Interviewer: How does the starting minibinder sit on its target, a LysM peptidoglycan-binding domain-containing protein from Eubacteriales?

Target: MNFDTCNGVIHVVKRGDTLYKLSRIYKVKLSDIISANPYINVYNMQPGDEVCIPVIMEEDFLIYTVQDGDTFEDVLKNTGVSPDDLFKFNPDLYKMALAADMEIKYVDFQK

Starting binder: SRRDEYFAFLIAELRKRGFELSPAVIADRRRKFDKLADEYRRDAEEDDEDGEDGEGDDEKEREILRVVVEVMIYHYENQAEMRARLRQ

Backbone model:
């Protein structure tokens, strides 16, 4: 498999490798590995196959500086980032203070 | 069983996404599902960190099967996308 561009590292498959094992070794979501390798045979990787592991490097990040009056919607719109990735890449956002008396809807998923 | 439960979920998701699922296709999907589940379980057992974190084998089993379902859904969606691009 020829990769003109791999935004990450190229892993050469060894006997016994699975995508599950690679996702744990490289700490990358398995779905991201599949997306980076559209021709991969997930059922039978062969030793010597090349797998692109989309490890995000620090220099790959783009920086958006929040503007006065921006909402979360504005940030998502202006960057194109998903809500999940926004918090994944910026865990300090979990520490942002919320306004008092905000009412938050939630559902108990304890089942 | 847990496998039957998760496989039924996989089939329902594929049907919802419009994939054609004849009995022969379903049988093929089951064989591949079981193969991946066995392989990923072996990998998880080699990684004692997951076993140390689990509250029991049932939680580990559910995690593995969830991952297998995810892998197979993405695989068939990617395959369908690639075929659509090749016909253009």
């Amino acid at each position: 498999m020829n990769f003109d561009t791999c935004n990450g590292v190229i892993h050469v498959v060894k006997r016994g490798d699975t995508l599950y094992k690679l996702s744990r070794i490289y700490k990358v979501k398995l779905s991201d590995i599949i997306s980076a390798n559209p021709y991969i045979n997930v059922y039978n990787m062969q030793p010597g196959d090349e797998v692109c592991i989309p490890v995000i490097m620090e220099e790959d990040f783009l920086i958006y500086t929040v503007q006065d009056g921006d909402t979360f919607e504005d940030v998502l719109k202006n960057t194109g980032v998903s809500p999940d990735d926004l918090f994944k890449f910026n865990p300090d956002l979990y520490k942002m203070a919320l306004a008092a008396d905000m009412e938050i809807k939630y559902v108990d998923f304890q089942k | 069983s847990r496998r039957d439960e998760y496989f039924a979920f996989l089939i329902a998701e594929l049907r919802k996404r419009g994939f054609e699922l004849s009995p022969a296709v379903i049988a093929d999907r089951r064989r591949k599902f079981d193969k991946l589940a066995d392989e990923y379980r072996r990998d998880a057992e080699e990684d004692d960190e997951d076993g140390e974190d689990g509250e029991g084998d049932d939680e580990k089993e559910r995690e593995i099967l969830r991952v297998v379902v995810e892998v197979m859904i993405y695989h068939y969606e990617n395959q369908a996308e690639m075929r659509a691009r090749l016909r253009q």

Designer: It uses its second and third helices. Binder K32, K35, L36, M72, H75 and Y76 gather around target Y43. Binder Y40, D43 and A44 meet target Y20, while V71 and Y74 cover target I34 and its neighbours. Binder E46 and D47 form salt bridges with target K21 and R24. These structures and all effects on binding are a model's predictions, plausible but unmeasured.

Interviewer: What happens with D43S in helix 2 and M82L in helix 3?

Designer: The pair gives a predicted gain and becomes the current lead. Serine keeps aspartate's hydrogen bond to target T18, with less contact at Y20 and K21. Leucine, like methionine, rests against target P38 and Y39. Elsewhere, binder E63 and N78 gain hydrogen bonds to target Y20 and the P38 backbone, respectively, which may help.

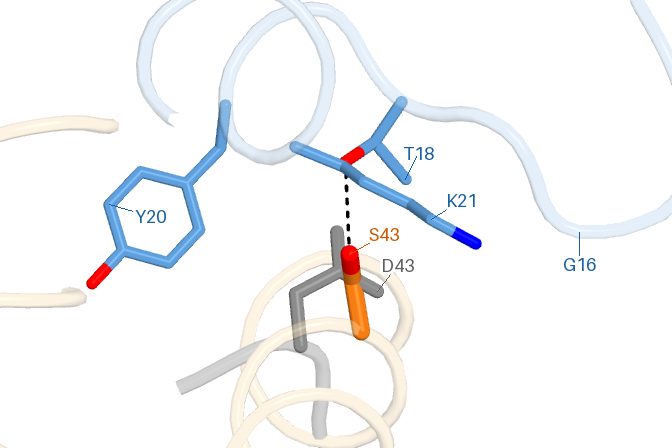
D43S near target T18, Y20 and K21, with the old side chain gray, the new one orange and target residues blue. Dashes in these pictures mark polar contacts in a single prediction; the text follows the consensus of the predictions, so the two can differ.

Interviewer: Next come Y40R and E63M.

Designer: They are expected to reduce affinity, so the lead stays. Binder Y40 lies against target T18 and Y20, and E63 hydrogen-bonds to Y20. The variant cannot be placed reliably, leaving its contacts unknown. Trading a broad ring for a flexible, charged chain may be the cost, but the changes are not separated.

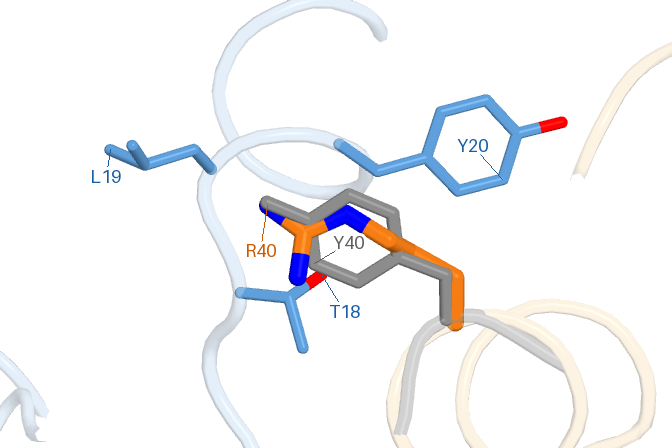
Y40R laid onto the earlier design's pose, beside target T18, L19 and Y20.

Interviewer: And I64A with M72F, both in helix 3?

Designer: Predicted binding is weaker, and neither is kept. In the lead, binder I64 touches target Y20 and M72 touches target Y43. The variant's position is uncertain, so I can only suggest that alanine leaves a gap or that rigid phenylalanine fits poorly.

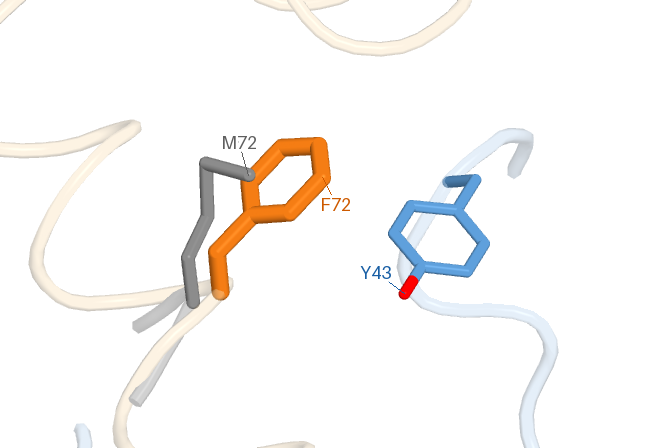
M72F beside target Y43.

Interviewer: What about L36W and Y40L in helix 2?

Designer: That round brings a large predicted loss and is dropped. Binder L36 normally meets target Y43, and Y40 covers target T18 and Y20. Again there is no trustworthy pose. Tryptophan could crowd the first site, while leucine could underfill the second.

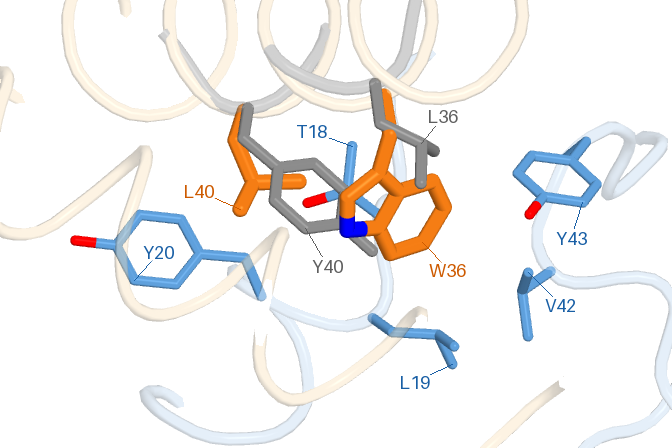
Y40L and L36W laid onto the earlier design's pose, near target T18, Y20 and Y43.

Interviewer: How do D47E and Y74M fare?

Designer: They are predicted to improve binding greatly, and both enter the current lead. Glutamate keeps binder position 47's salt bridge to target R24, and methionine takes over tyrosine's contacts with target S31 and I34. Binder E63 trades its hydrogen bond to target Y20 for a salt bridge to R24, and N78 loses its backbone bond. Flexible methionine may fit I34 better, though the contacts don't explain so large an effect.

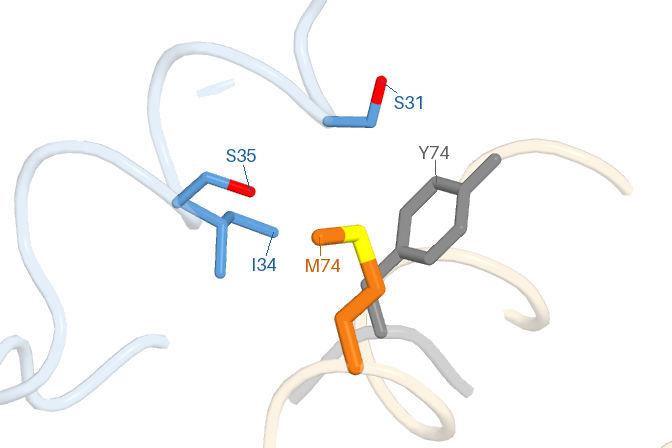
Y74M beside target S31, I34 and S35.

Interviewer: Then V67D and Y76A, in helix 3?

Designer: The predicted effect is positive, making this the current lead. Valine only grazes target Y20 and L30, whereas aspartate sits against both. Alanine gives up tyrosine's contact and hydrogen bond with target Y43. Meanwhile, binder E63 regains its bond to target Y20, I64 meets that ring, and H75 bonds to the target I40 backbone. Aspartate is an unexpected partner for leucine, so the benefit may come from how the whole helix settles.

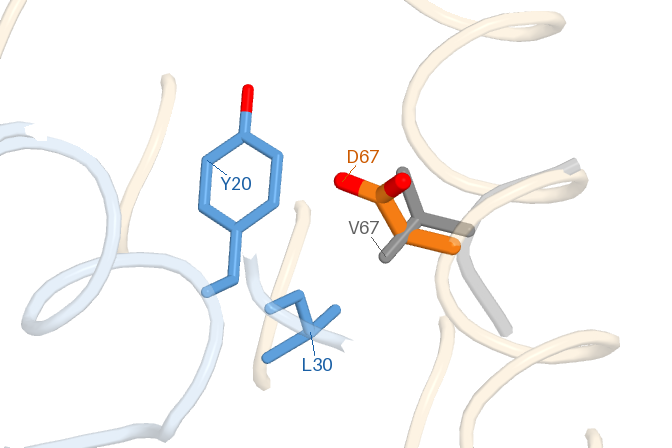
V67D beside target Y20 and L30.

Interviewer: What do F9I and M72S do?

Designer: Predicted binding is about the same, so the lead stands. Binder position 9, in helix 1, has no lasting target contact either way. Serine replaces methionine's nonpolar contact with a hydrogen bond to target Y43, perhaps an even trade. Binder E63's bond to target Y20 disappears.

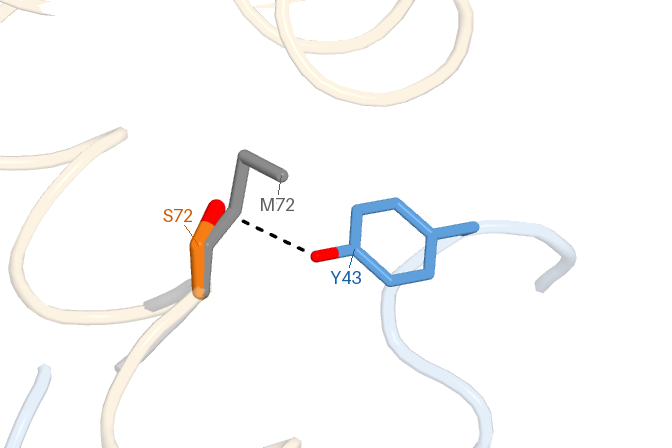
M72S beside target Y43.

Interviewer: How about S43K with E47D?

Designer: They are expected to reduce affinity sharply and are discarded. Lysine leaves serine's partners, target T18 and Y20, and bonds to the target G16 backbone. Binder E47, by now only brushing target R24, becomes an aspartate paired with K21. Binder E46 loses its own bridge to K21, and E63 its bond to Y20. Losing the short hydrogen-bonding partner for T18 may matter, as may putting a positive charge near K21.

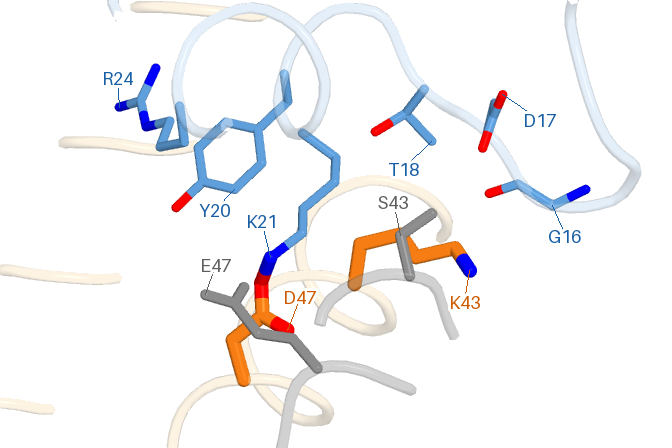
S43K and E47D near target G16, T18, Y20, K21 and R24.

Interviewer: And M72S paired with D53S?

Designer: The predicted effect is neutral, and the lead stays. Binder position 53 is in a loop with no stable target contact. S72 again hydrogen-bonds to target Y43, while binder E63 and D67 lose interactions with Y20. Methionine appears replaceable at 72.

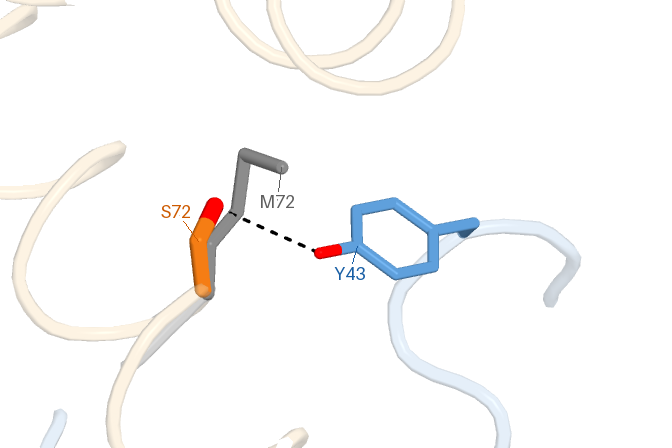
M72S next to target Y43.

Interviewer: What comes of Y40L with D67I?

Designer: Predicted binding is much weaker, so both are set aside. Both new side chains touch target Y20, but position 40 loses target T18 and position 67 loses target L30. Binder E63 and I64 also let go of Y20, and E63's bridge to R24 breaks. Every variant replacing Y40 so far has a predicted loss, suggesting the ring matters, though a second change always accompanies it.

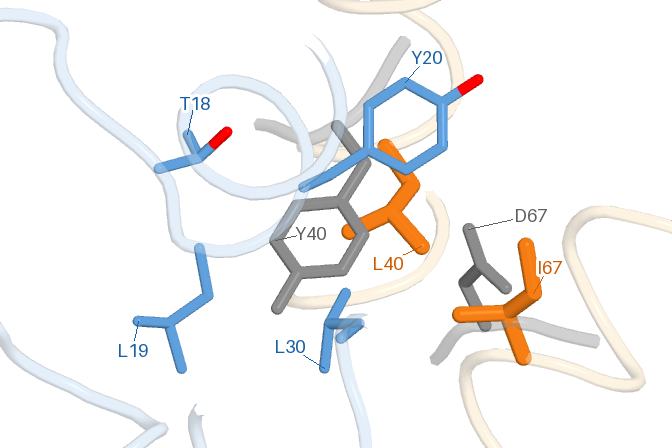
D67I and Y40L near target T18, Y20 and L30.

Interviewer: What about R29L and E63R?

Designer: They leave predicted affinity essentially unchanged and are not adopted. Binder position 29, in helix 2, stays off the interface. Arginine at 63 still hydrogen-bonds to target Y20, but puts a like charge near R24 in place of a salt bridge. Binder K35 also loses its bond to the target Y43 backbone. The bridge to R24 seems to contribute little.

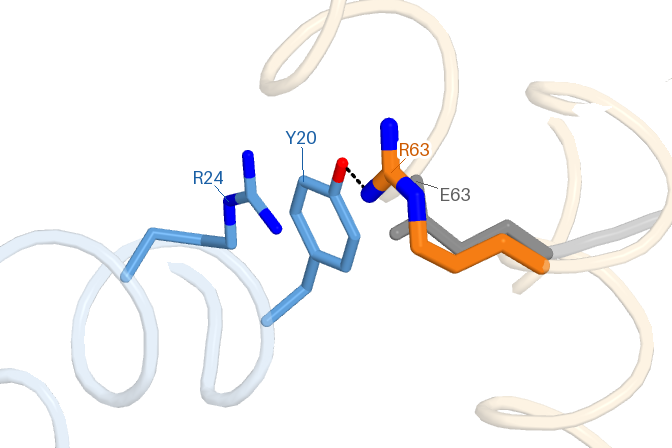
E63R beside target Y20 and R24.

Interviewer: Next are S43D and V71A.

Designer: There is no clear predicted gain or loss, so the lead holds. Aspartate keeps the bond to target T18 and adds contact with K21, while binder E46 loses its bridge there. Alanine scarcely reaches valine's partners, target L30, I34 and V42. New contacts from binder Y40 to target L30 and M74 to S35 may compensate.

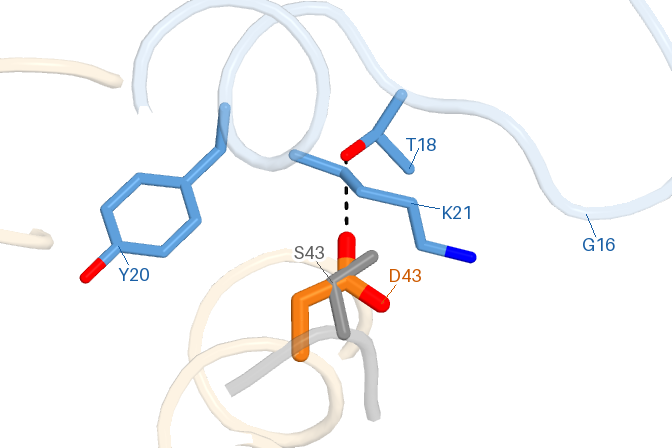
S43D near target T18, Y20 and K21.

Interviewer: And L36I with N78Q?

Designer: Predicted binding holds level, and neither carries forward. Isoleucine meets target Y43 as leucine does. In helix 3, asparagine only skims target I34, N37 and P38, while the longer glutamine touches I34 and bonds to its backbone. That bond may merely replace one with water.

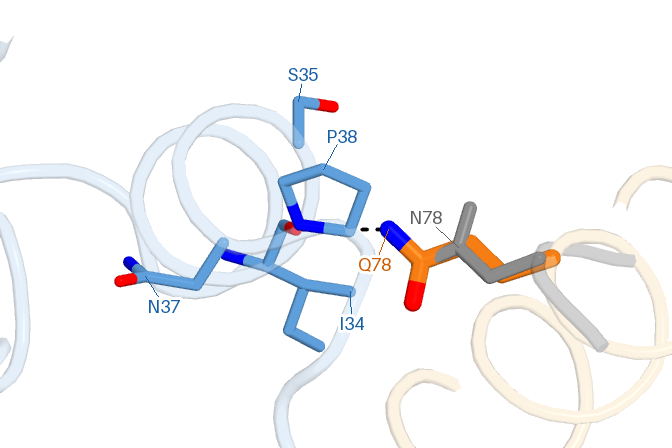
N78Q near target I34, N37 and P38.

Interviewer: What if L36I comes with H75S?

Designer: Expected affinity is similar, and the lead remains. I36 again touches target Y43. Serine at binder position 75 keeps contact with target V42 but loses histidine's contact with Y43 and its bond to the I40 backbone. The contacts don't explain why that is tolerated.

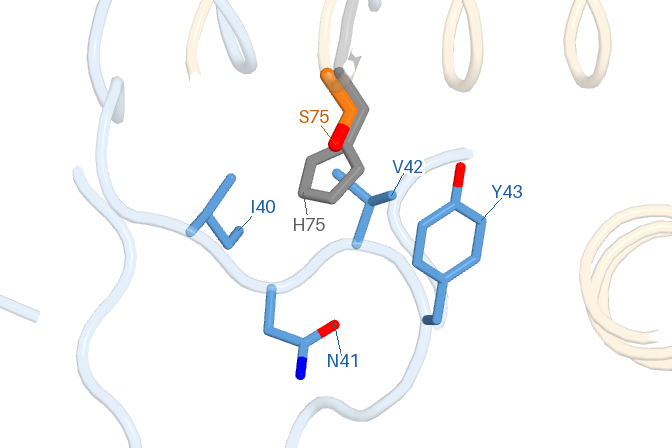
H75S near target I40, V42 and Y43.

Interviewer: How do E20R and E49G turn out?

Designer: The prediction hardly moves, so neither is kept. Binder position 20 is in a loop and 49 is in helix 2. Neither holds a target contact before or after, which probably explains it.

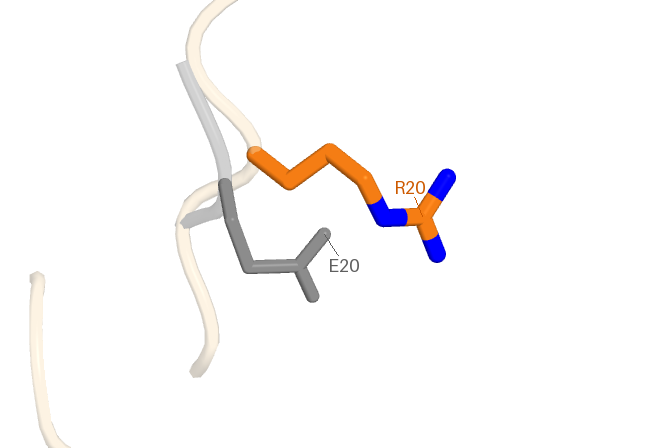
E20R, with no target residue close enough to be drawn.

Interviewer: Then E63A and E70Q, in helix 3?

Designer: They make no real difference to predicted binding, and the lead stays. Alanine removes binder E63's bonds to target Y20 and R24, and D67 slips off Y20. Position 70 remains marginal near target S31, and binder R85 picks up target M1. E63 looks dispensable, which points toward Y40R in the earlier predicted loss with E63M.

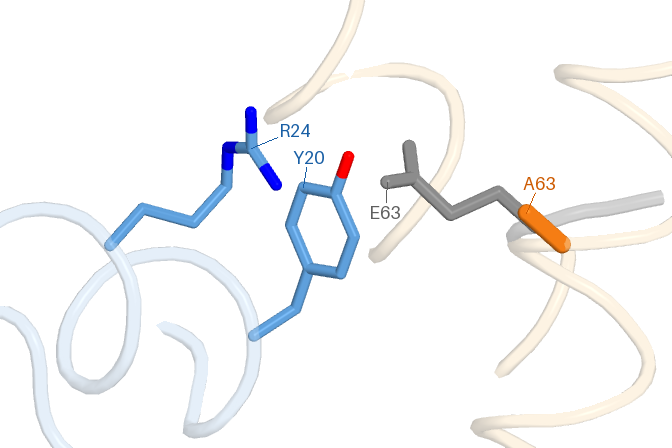
E63A beside target Y20 and R24.

Interviewer: What about K35L and E47Y?

Designer: The predicted effect is negligible, and both are left out. Leucine cannot make binder K35's hydrogen bond to the target Y43 backbone. Tyrosine at 47 reaches further than glutamate, lying against target R24 and I25 and bonding to the R24 backbone. The two effects may cancel, or both may be small.

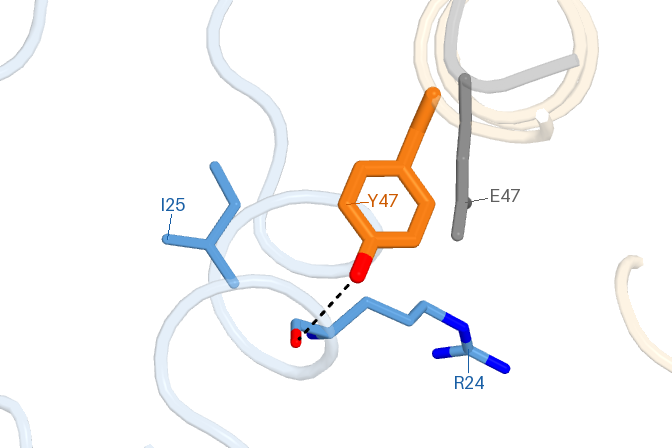
E47Y beside target R24 and I25.

Interviewer: And M72L with N78M?

Designer: They are predicted to impair binding and are not kept. Leucine still touches target Y43, and methionine makes fuller contact than asparagine with target I34 and P38, but binder L36 loses Y43. Since serine is tolerated at 72, leucine's branched shape might disturb its neighbours, though N78M could equally be responsible.

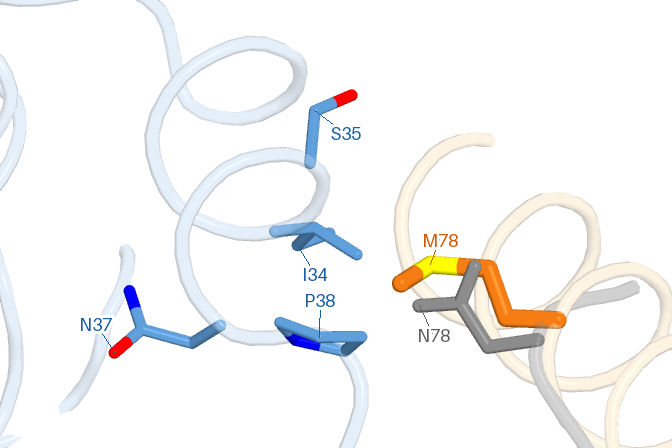
N78M near target I34 and P38.

Interviewer: What do K32R and K60R do?

Designer: Predicted affinity stays about level, so the lead is unchanged. Both preserve the positive charge and their contacts: binder position 32 against target Y43, and 60, in helix 3, just brushing target Y20. Binder K35's bond to the Y43 backbone is lost, apparently at little cost.

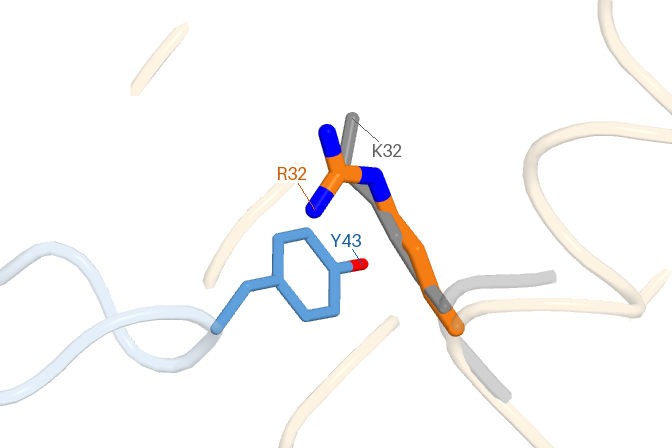
K32R beside target Y43.

Interviewer: Which design is best overall?

Designer: The one from round six, carrying D43S, D47E, V67D, M74 in place of Y74, Y76A and M82L. Its predicted binding is far stronger than the start's, and its interface is modelled with confidence.

Final binder: SRRDEYFAFLIAELRKRGFELSPAVIADRRRKFDKLADEYRRSAEEEDEDGEDGEGDDEKEREILRDVVEVMIMHAENQAELRARLRQ

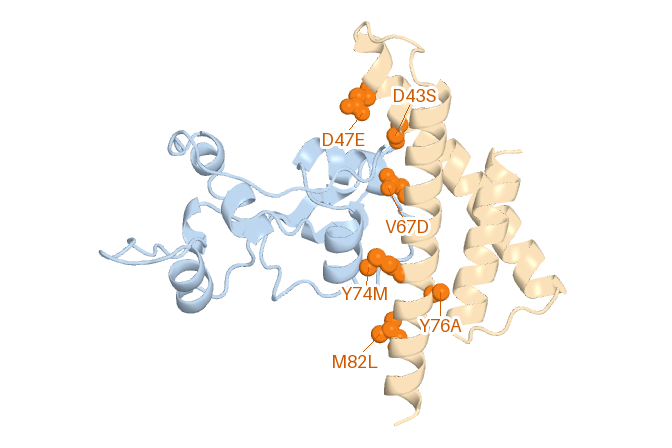
The whole final complex, with the target pale blue, the binder pale orange and side chains that differ from the start as orange spheres.

Interviewer: So what does this target want from a binder?

Designer: The predictions favor covering target Y20 and Y43 and the hydrophobic surface of L30, I34 and V42. Near Y20, they favor tyrosine at binder position 40, a short hydrogen-bonding residue at 43 for target T18, and aspartate at 67. Around target Y43, leucine or isoleucine suits binder position 36, and methionine or serine suits 72. Methionine at 74, against target I34, and glutamate at 47 together bring the largest predicted gain, while leucine at 82 covers target Y39. Binder positions 63, 71 and 75 make contacts but tolerate smaller side chains.

The predictions argue against replacing binder Y40, and against tryptophan at 36, lysine at 43, isoleucine at 67, and phenylalanine or leucine at 72. Each comes paired with another change, so individual blame is uncertain. Extra hydrogen bonds at the rim and changes away from the interface bring no predicted advantage here.